Mutating an antibody Fv against a Bacteroidota HicA toxin

The target is HicA, the toxin of a Bacteroidota toxin-antitoxin system: MSTRHLRNISISQFESFLELALCQFKKNEKGHCQYTRADLNRPIVFQNHIDPIPEFIVKNLLRLFPYSKDDYFDILEGTKIVNRKSLKVFELINKKVSD

The starting Fv, with heavy (HC) and light (LC) chains each numbered sequentially: VH: QVQLQQSDAELVKPGASVKISCKASGYTSTSSIIHWVKQKPEQGLEWIGYIDRDTGYAKYNEKFKGKATLTADKSSSTAYMQLNSLTSEDSAVYFCKMGSSFYWGQGTTLTVSS VL: DIVMTQSQKFMSTSLGNRVSVTCKASQNILDYLAWFQQKPGQSPKTLIYSASDRQSGVPDRFTGSGSGTDFTLTINNVQSEDLAEYFCQQYFTESLTFGGGTKLEIK

Here is the predicted structure of the unmutated complex.
Amino acid sequence: MSTRHLRNISISQFESFLELALCQFKKNEKGHCQYTRADLNRPIVFQNHIDPIPEFIVKNLLRLFPYSKDDYFDILEGTKIVNRKSLKVFELINKKVSD
Amino acid sequence: QVQLQQSDAELVKPGASVKISCKASGYTSTSSIIHWVKQKPEQGLEWIGYIDRDTGYAKYNEKFKGKATLTADKSSSTAYMQLNSLTSEDSAVYFCKMGSSFYWGQGTTLTVSS
Amino acid sequence: DIVMTQSQKFMSTSLGNRVSVTCKASQNILDYLAWFQQKPGQSPKTLIYSASDRQSGVPDRFTGSGSGTDFTLTINNVQSEDLAEYFCQQYFTESLTFGGGTKLEIK
Repeated sequence: MSTRHLRNISISQFESFLELALCQFKKNEKGHCQYTRADLNRPIVFQNHIDPIPEFIVKNLLRLFPYSKDDYFDILEGTKIVNRKSLKVFELINKKVSD
Repeated sequence: QVQLQQSDAELVKPGASVKISCKASGYTSTSSIIHWVKQKPEQGLEWIGYIDRDTGYAKYNEKFKGKATLTADKSSSTAYMQLNSLTSEDSAVYFCKMGSSFYWGQGTTLTVSS
Repeated sequence: DIVMTQSQKFMSTSLGNRVSVTCKASQNILDYLAWFQQKPGQSPKTLIYSASDRQSGVPDRFTGSGSGTDFTLTINNVQSEDLAEYFCQQYFTESLTFGGGTKLEIK
């Protein structure tokens, strides 16, 4: 399927994913970054000085989202777009399927 | 902490091209997405587009397609914006900014003068 | 495109006063709104994100409020260093748009 792996994910790449997934930055304090998204069960929290993010941490953070590994990379690469339909509804749209 | 360092001001003639750079330094806990913004004197801010410095993916404001080309050098964490076929309407201050961390570069003034 | 409107281009006030800068979005953007301060000859500085969350290092006399289409930046106890232009920006979509700005004068 894909040769894209969750190894060596930098903080900057993961924060790019969070931005494109319409997460809201909350704070960066006491060695931690925090983001939220209204449909997630808990905040997205990771240490702001451990770079790259350990693979098991990336996997655990991504489990908060209704996204596969391939969705993660498709969002980053712009082939899928996150569209917020309402307060708690986030739609994942395939960009490659255009008119 | 995080510092977005942009290349120096440019004075160029109509019809030329220019390439503006934006390099992140210092604190590394920020998004790899770099947005580019145009500000003309006495006018608001216009979004040009963004580039992901890690993947090379770029998205453009339709108004700037053909005018601006966004690229990145992953090894140096540097984003570039090339502006083509310059006219006086392109005279402005151009900012790079990081996405989720909301940091701004110092700006690059472009003056297109005959 | 989502149009961001700041109806007041200029505002005047005195030191110590309270002022409010307004911003209206052409569609519901929930709380995906940021406020920037820009002093003459400088790059913008972020004050508020998520409509009401203050950026680290920003004095608590700056507060943001509103959601949906109507947003307000309130500056309490205006100081001389608050002489600047204030912009709102939506980031509800990846195609960012900005308000036209409000210049604050201190008389």

Nothing here has been assayed, so all structures and effects on binding are model predictions.

The first mutant, LC S50H, is predicted to destabilize the complex. This CDR-L2 serine hydrogen bonds to Gln24 on a target strand, and the histidine version gives no reliable pose. The ring may be too large to replace the hydroxyl. The starting sequence remains the working design.

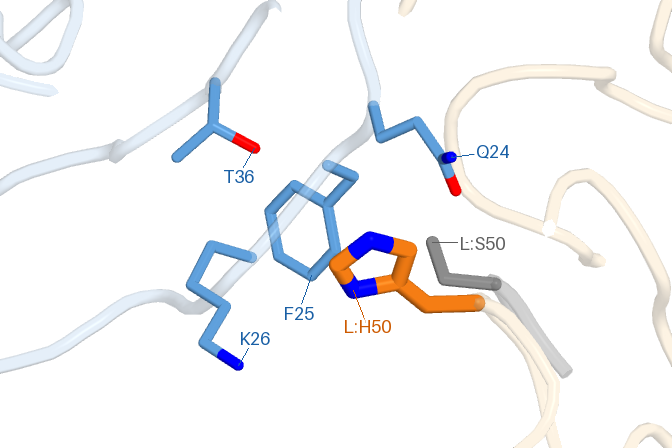
LC S50H near target Gln24, Phe25 and Lys26, with the old side chain gray, the new one orange and target residues blue. Throughout, dashed lines are the polar contacts of just the one model drawn; a bond that most other predictions lack is treated as absent in the text.

HC S31Q in CDR-H1 is predicted to destabilize the complex severely. The serine rests against target Glu15 and hydrogen bonds to Ser16 and Glu19, all on one helix. Glutamine cannot be placed with confidence. It is polar too, but presumably too long for the same bonds.

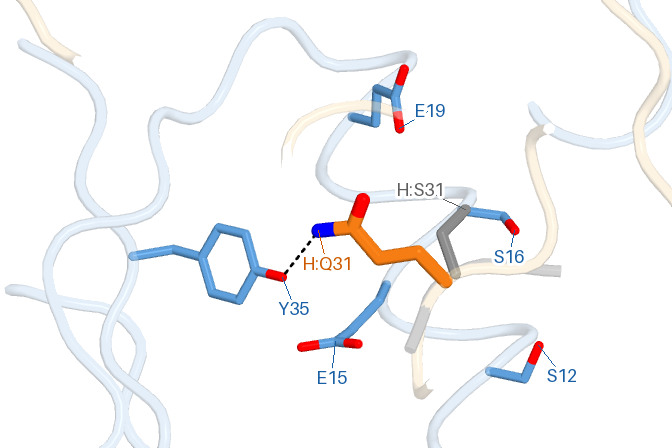
HC S31Q with target Glu15, Ser16 and Glu19.

With HC I33N, also in CDR-H1, predicted stability is about the same. Isoleucine lies against target Ser16, Glu19 and Leu20, while asparagine hydrogen bonds to Ser16 and Glu19 and leaves Leu20. HC Ser31 and Ser32 lose their bonds to target Ser16, so gains and losses seem to cancel. The isoleucine stays.

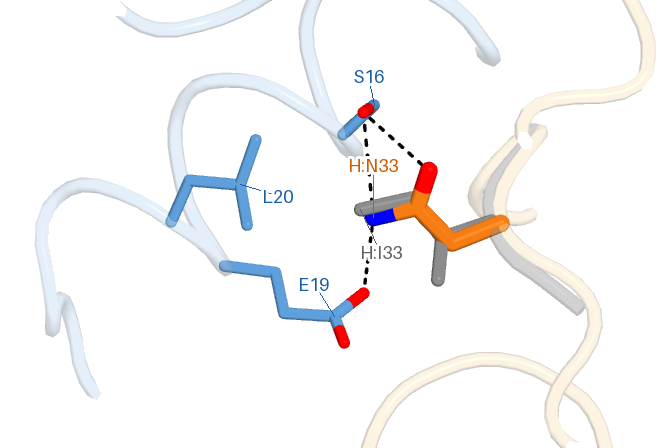
HC I33N with target Ser16, Glu19 and Leu20.

For HC I33T, the prediction is a less stable complex. No dependable pose emerges, so the reason is a guess: threonine may be too short either to cover target Leu20 like isoleucine or to make asparagine's compensating bonds.

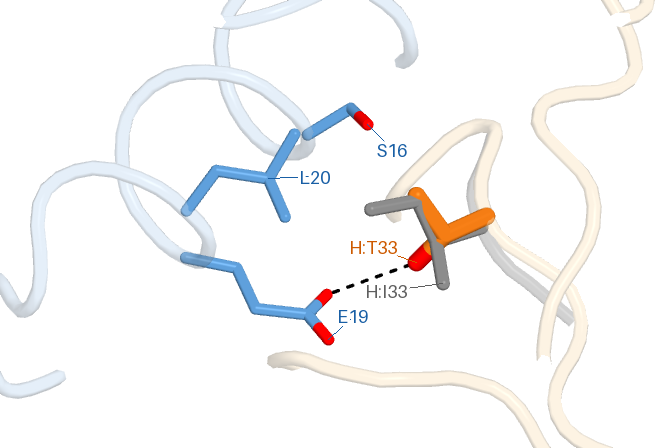
HC I33T beside target Ser16, Glu19 and Leu20.

LC E94Q in CDR-L3 is predicted to stabilize the complex greatly. Glutamate only grazes target Leu20 and Ile81, whereas glutamine settles against Leu20. The two are nearly the same shape, which points to charge: a neutral amide should cost less to bury beside hydrophobic side chains than a carboxylate. This mutant becomes the working design.

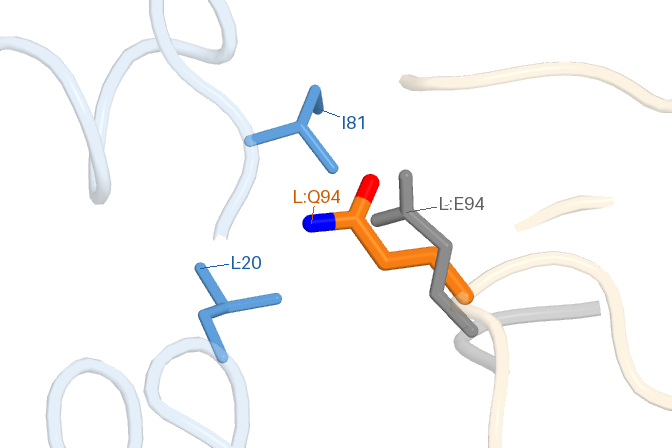
LC E94Q with target Leu20 and Ile81.

HC I33M lowers the predicted stability of the complex. Methionine keeps the contacts with target Glu19 and Leu20 but drops the one with Ser16. Being hydrophobic is apparently not enough, and a flexible, unbranched chain may fit this helix less snugly.

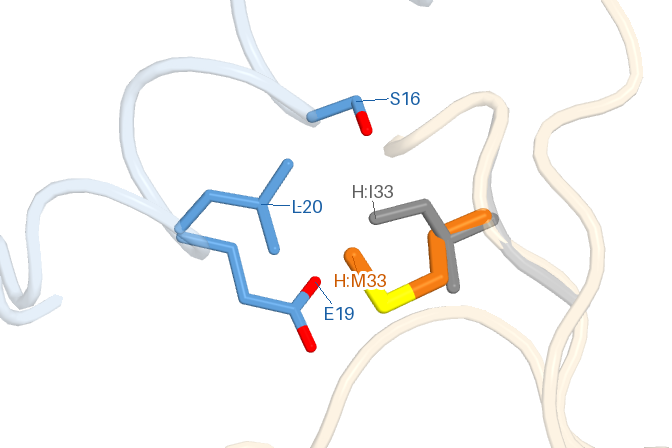
HC I33M against target Ser16, Glu19 and Leu20.

In CDR-L1, LC L30A is predicted to stabilize the complex. Leucine leans on target Arg84, while alanine hardly reaches it, and LC Tyr32 loses its hydrogen bond to that arginine. These losses don't explain a gain, though the leucine may have been crowding Arg84. Alanine joins LC Gln94 in the working design.

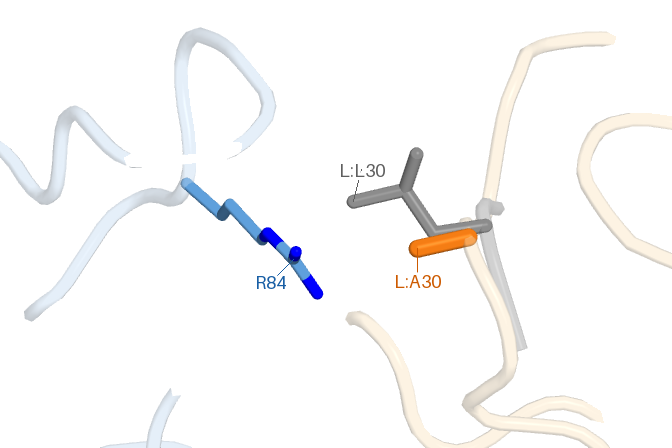
LC L30A next to target Arg84.

HC Y50L in CDR-H2 makes little difference to predicted stability. The tyrosine touches target Leu20, and leucine finds no lasting contact. HC Thr55 picks up packing and a hydrogen bond at target Leu76, while packing loosens at target Ser12, Glu19 and Leu22. It looks like an even trade and is not adopted.

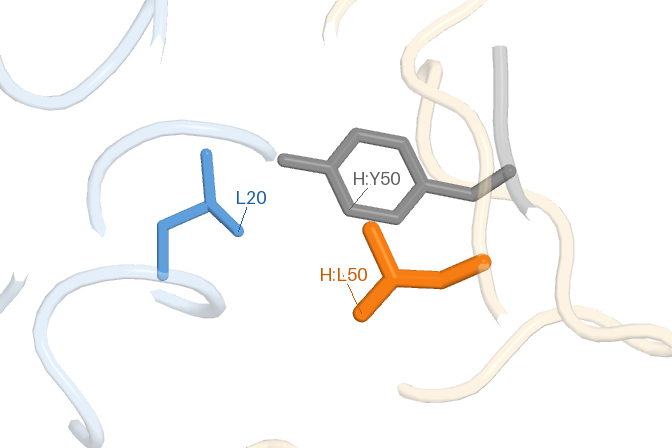
HC Y50L next to target Leu20.

The predicted effect of HC T30I is also neutral. This CDR-H1 threonine bonds to target Glu15 through its backbone, and isoleucine merely brushes Glu15 and Tyr35 of the target. That bond seems dispensable, but the working design keeps threonine.

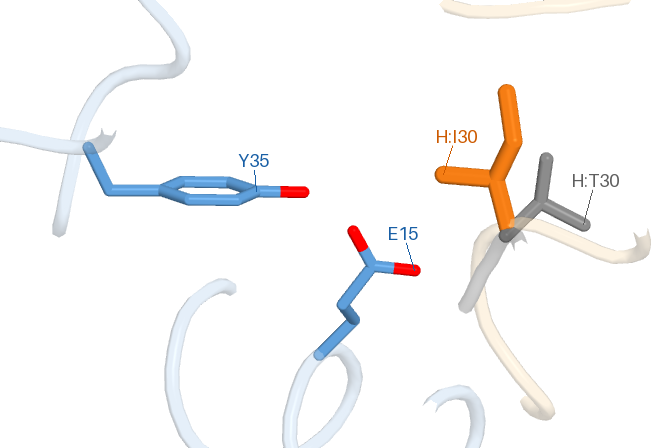
HC T30I with target Glu15 and Tyr35.

HC D54Y in CDR-H2 is predicted to destabilize the complex strongly. Aspartate sits just at the edge of target Ser10 and Gln13, and tyrosine both packs against Gln13 and hydrogen bonds to it. However, HC Ser32 loses its packing and backbone-to-backbone bond with target Ser12, along with a bond to Ser16. The larger residue probably shifts CDR-H1 on the helix, at a cost the new contacts cannot repay.

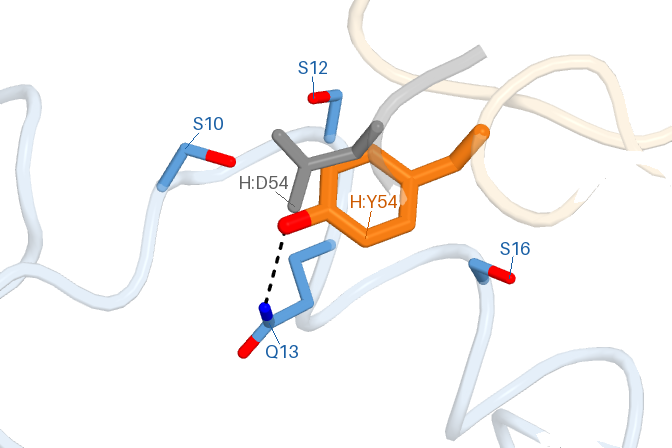
HC D54Y with target Ser10, Ser12, Gln13 and Ser16.

LC Y91W in CDR-L3 leaves predicted stability essentially unchanged. Tryptophan still lies against target Gln24 but lacks the tyrosine's hydrogen bond to it. Backbone bonds from LC Asp31 to target Gln24 and from HC Thr30 to target Glu15 also go. Perhaps the broader ring makes up the difference. Tyrosine is retained.

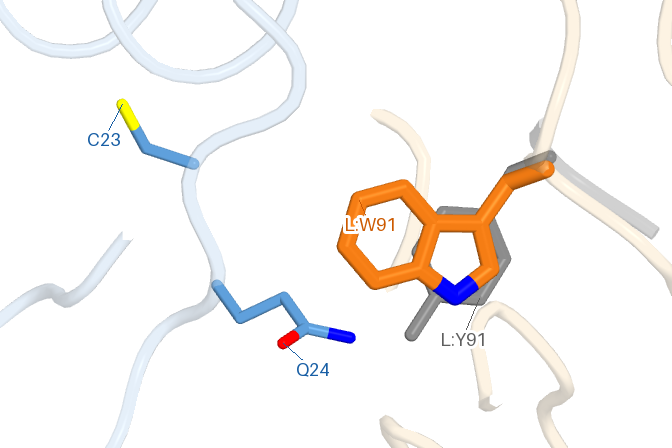
LC Y91W with target Cys23 and Gln24.

A large drop in the complex's stability is predicted for HC I33H, and its pose is uncertain. A rigid, polar ring probably cannot occupy the space isoleucine fills against target Ser16, Glu19 and Leu20.

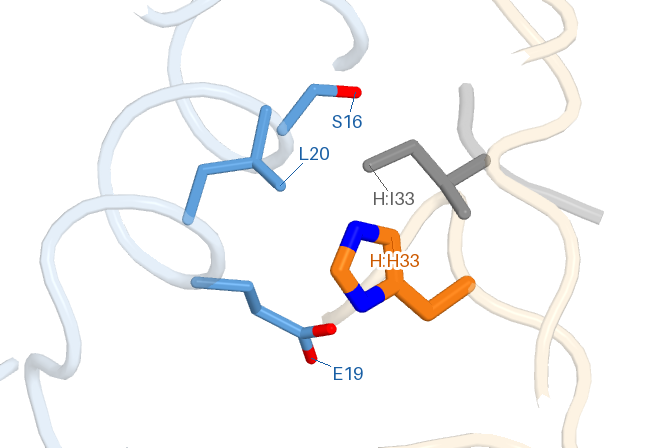
HC I33H near target Ser16, Glu19 and Leu20.

HC D54R is predicted to destabilize the complex. Arginine packs against target Gln13, which aspartate scarcely reaches. As with tyrosine, HC Ser32 gives up its packing and backbone-to-backbone bond with target Ser12, though other bonds to Ser12 form. Since an aromatic and a cationic residue cause the same disruption, bulk is a plausible culprit, although both also remove a negative charge.

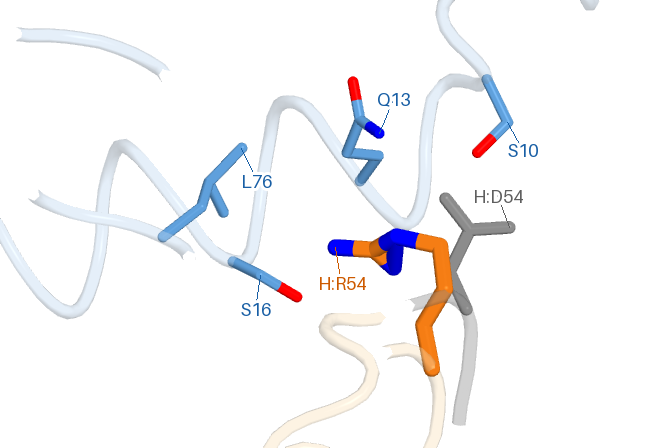
HC D54R with target Ser10, Gln13, Ser16 and Leu76.

With LC S50Y, the complex is predicted to be less stable. Tyrosine replaces the serine's hydrogen bond to target Gln24 with packing. LC Tyr32 regains its bond to target Arg84, but HC Ser32 again loses its hold on target Ser12. Taken with the histidine result, this suggests that a ring here displaces the Fv.

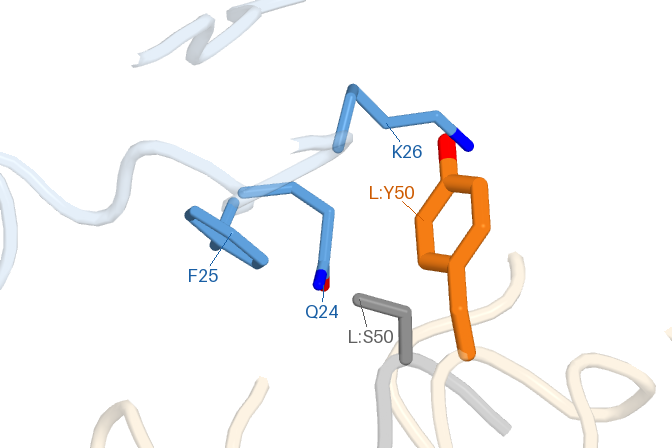
LC S50Y beside target Gln24, Phe25 and Lys26.

LC Y32F in CDR-L1 is predicted to destabilize the complex as well. Phenylalanine still contacts target Gln24 and Arg84, but the hydrogen bond to the backbone of target Leu22 disappears, as does the packing on that loop residue. Only a hydroxyl has been removed, so it likely anchors the ring there.

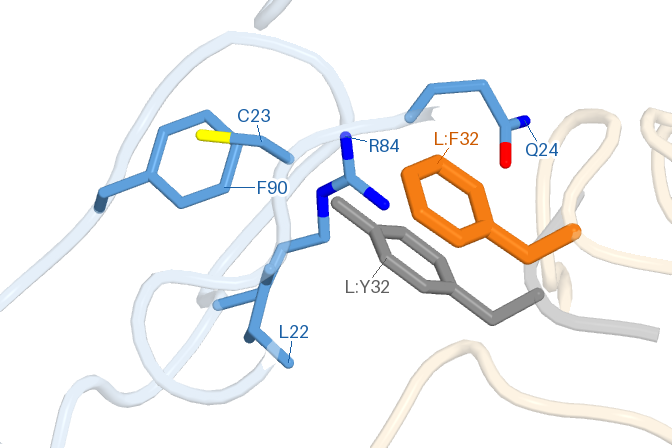
LC Y32F with target Leu22, Gln24, Arg84 and Phe90.

LC F92A in CDR-L3 is predicted to stabilize the complex. Phenylalanine presses on target Arg84, while alanine only skims Arg84 and Leu22. LC Asn28 now hydrogen bonds to the arginine through both backbone and side chain, and HC Ser29 packs against target Ile11. Removing the ring seems to free Arg84 for a polar partner. The mutation is carried into the working design.

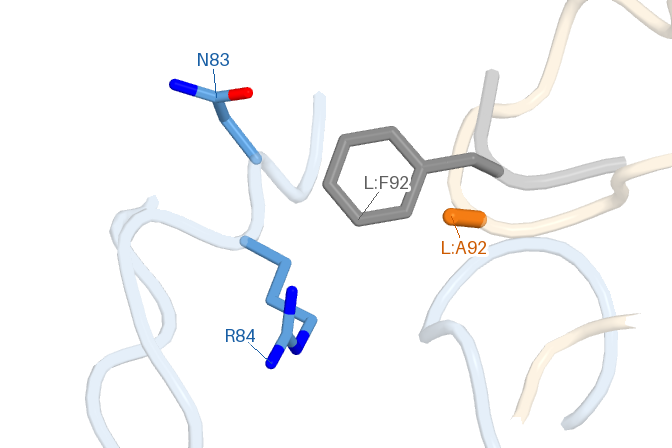
LC F92A with target Asn83 and Arg84.

HC S31Y is predicted to make the complex less stable. Tyrosine lies against target Glu15 and Glu19 and hydrogen bonds to target Tyr35, but gives up the serine's bonds to Ser16 and Glu19. Packing of HC Ser29 on target Ile11 and of HC Ile33 on target Glu19 is lost too. As with glutamine, the side chain appears too long for this spot, so serine stays.

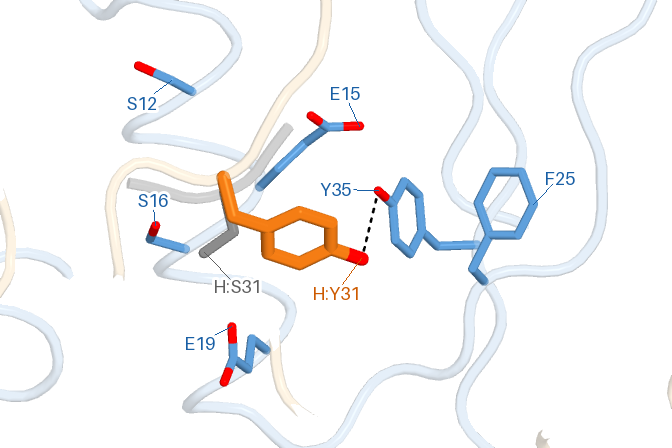
HC S31Y with target Glu15, Ser16, Glu19 and Tyr35.

The best design overall carries LC E94Q, L30A and F92A with an unchanged HC, and is predicted, with a confident pose, to form a much more stable complex than the starting Fv: VH: QVQLQQSDAELVKPGASVKISCKASGYTSTSSIIHWVKQKPEQGLEWIGYIDRDTGYAKYNEKFKGKATLTADKSSSTAYMQLNSLTSEDSAVYFCKMGSSFYWGQGTTLTVSS VL: DIVMTQSQKFMSTSLGNRVSVTCKASQNIADYLAWFQQKPGQSPKTLIYSASDRQSGVPDRFTGSGSGTDFTLTINNVQSEDLAEYFCQQYATQSLTFGGGTKLEIK

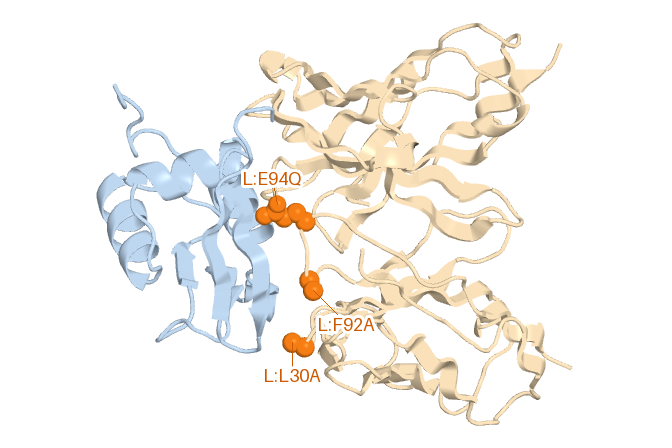
The final complex, with the target pale blue, the binder pale orange and the mutated side chains as orange spheres.

On the target helix from Ile11 to Leu20, the predictions favor keeping CDR-H1 close. That means a small serine at HC 31 bonding to target Ser16 and Glu19, with HC Ser32 seated on target Ser12 and HC His35 bonded to target Glu19. Isoleucine suits HC 33, where asparagine is the only tested substitute that keeps pace. Large residues at HC 31 or HC 54 are best avoided, even when they add contacts. Beside target Leu20, neutral glutamine at LC 94 is much preferred to glutamate, and in the final model it also bonds to that leucine's backbone.

Along target Leu22 to Lys26, the predictions favor precise polar contacts: the LC Tyr32 hydroxyl at the Leu22 backbone, and serine instead of a ring at LC 50 for Gln24. LC Asp31 and Tyr91 also bond to target Gln24, though tryptophan is tolerated at LC 91, while LC Tyr49 and Asp53 hold target Lys26. Around target Arg84, they favor alanine over bulky hydrophobic residues at LC 30 and LC 92, leaving LC Asn28 to hydrogen bond to the arginine.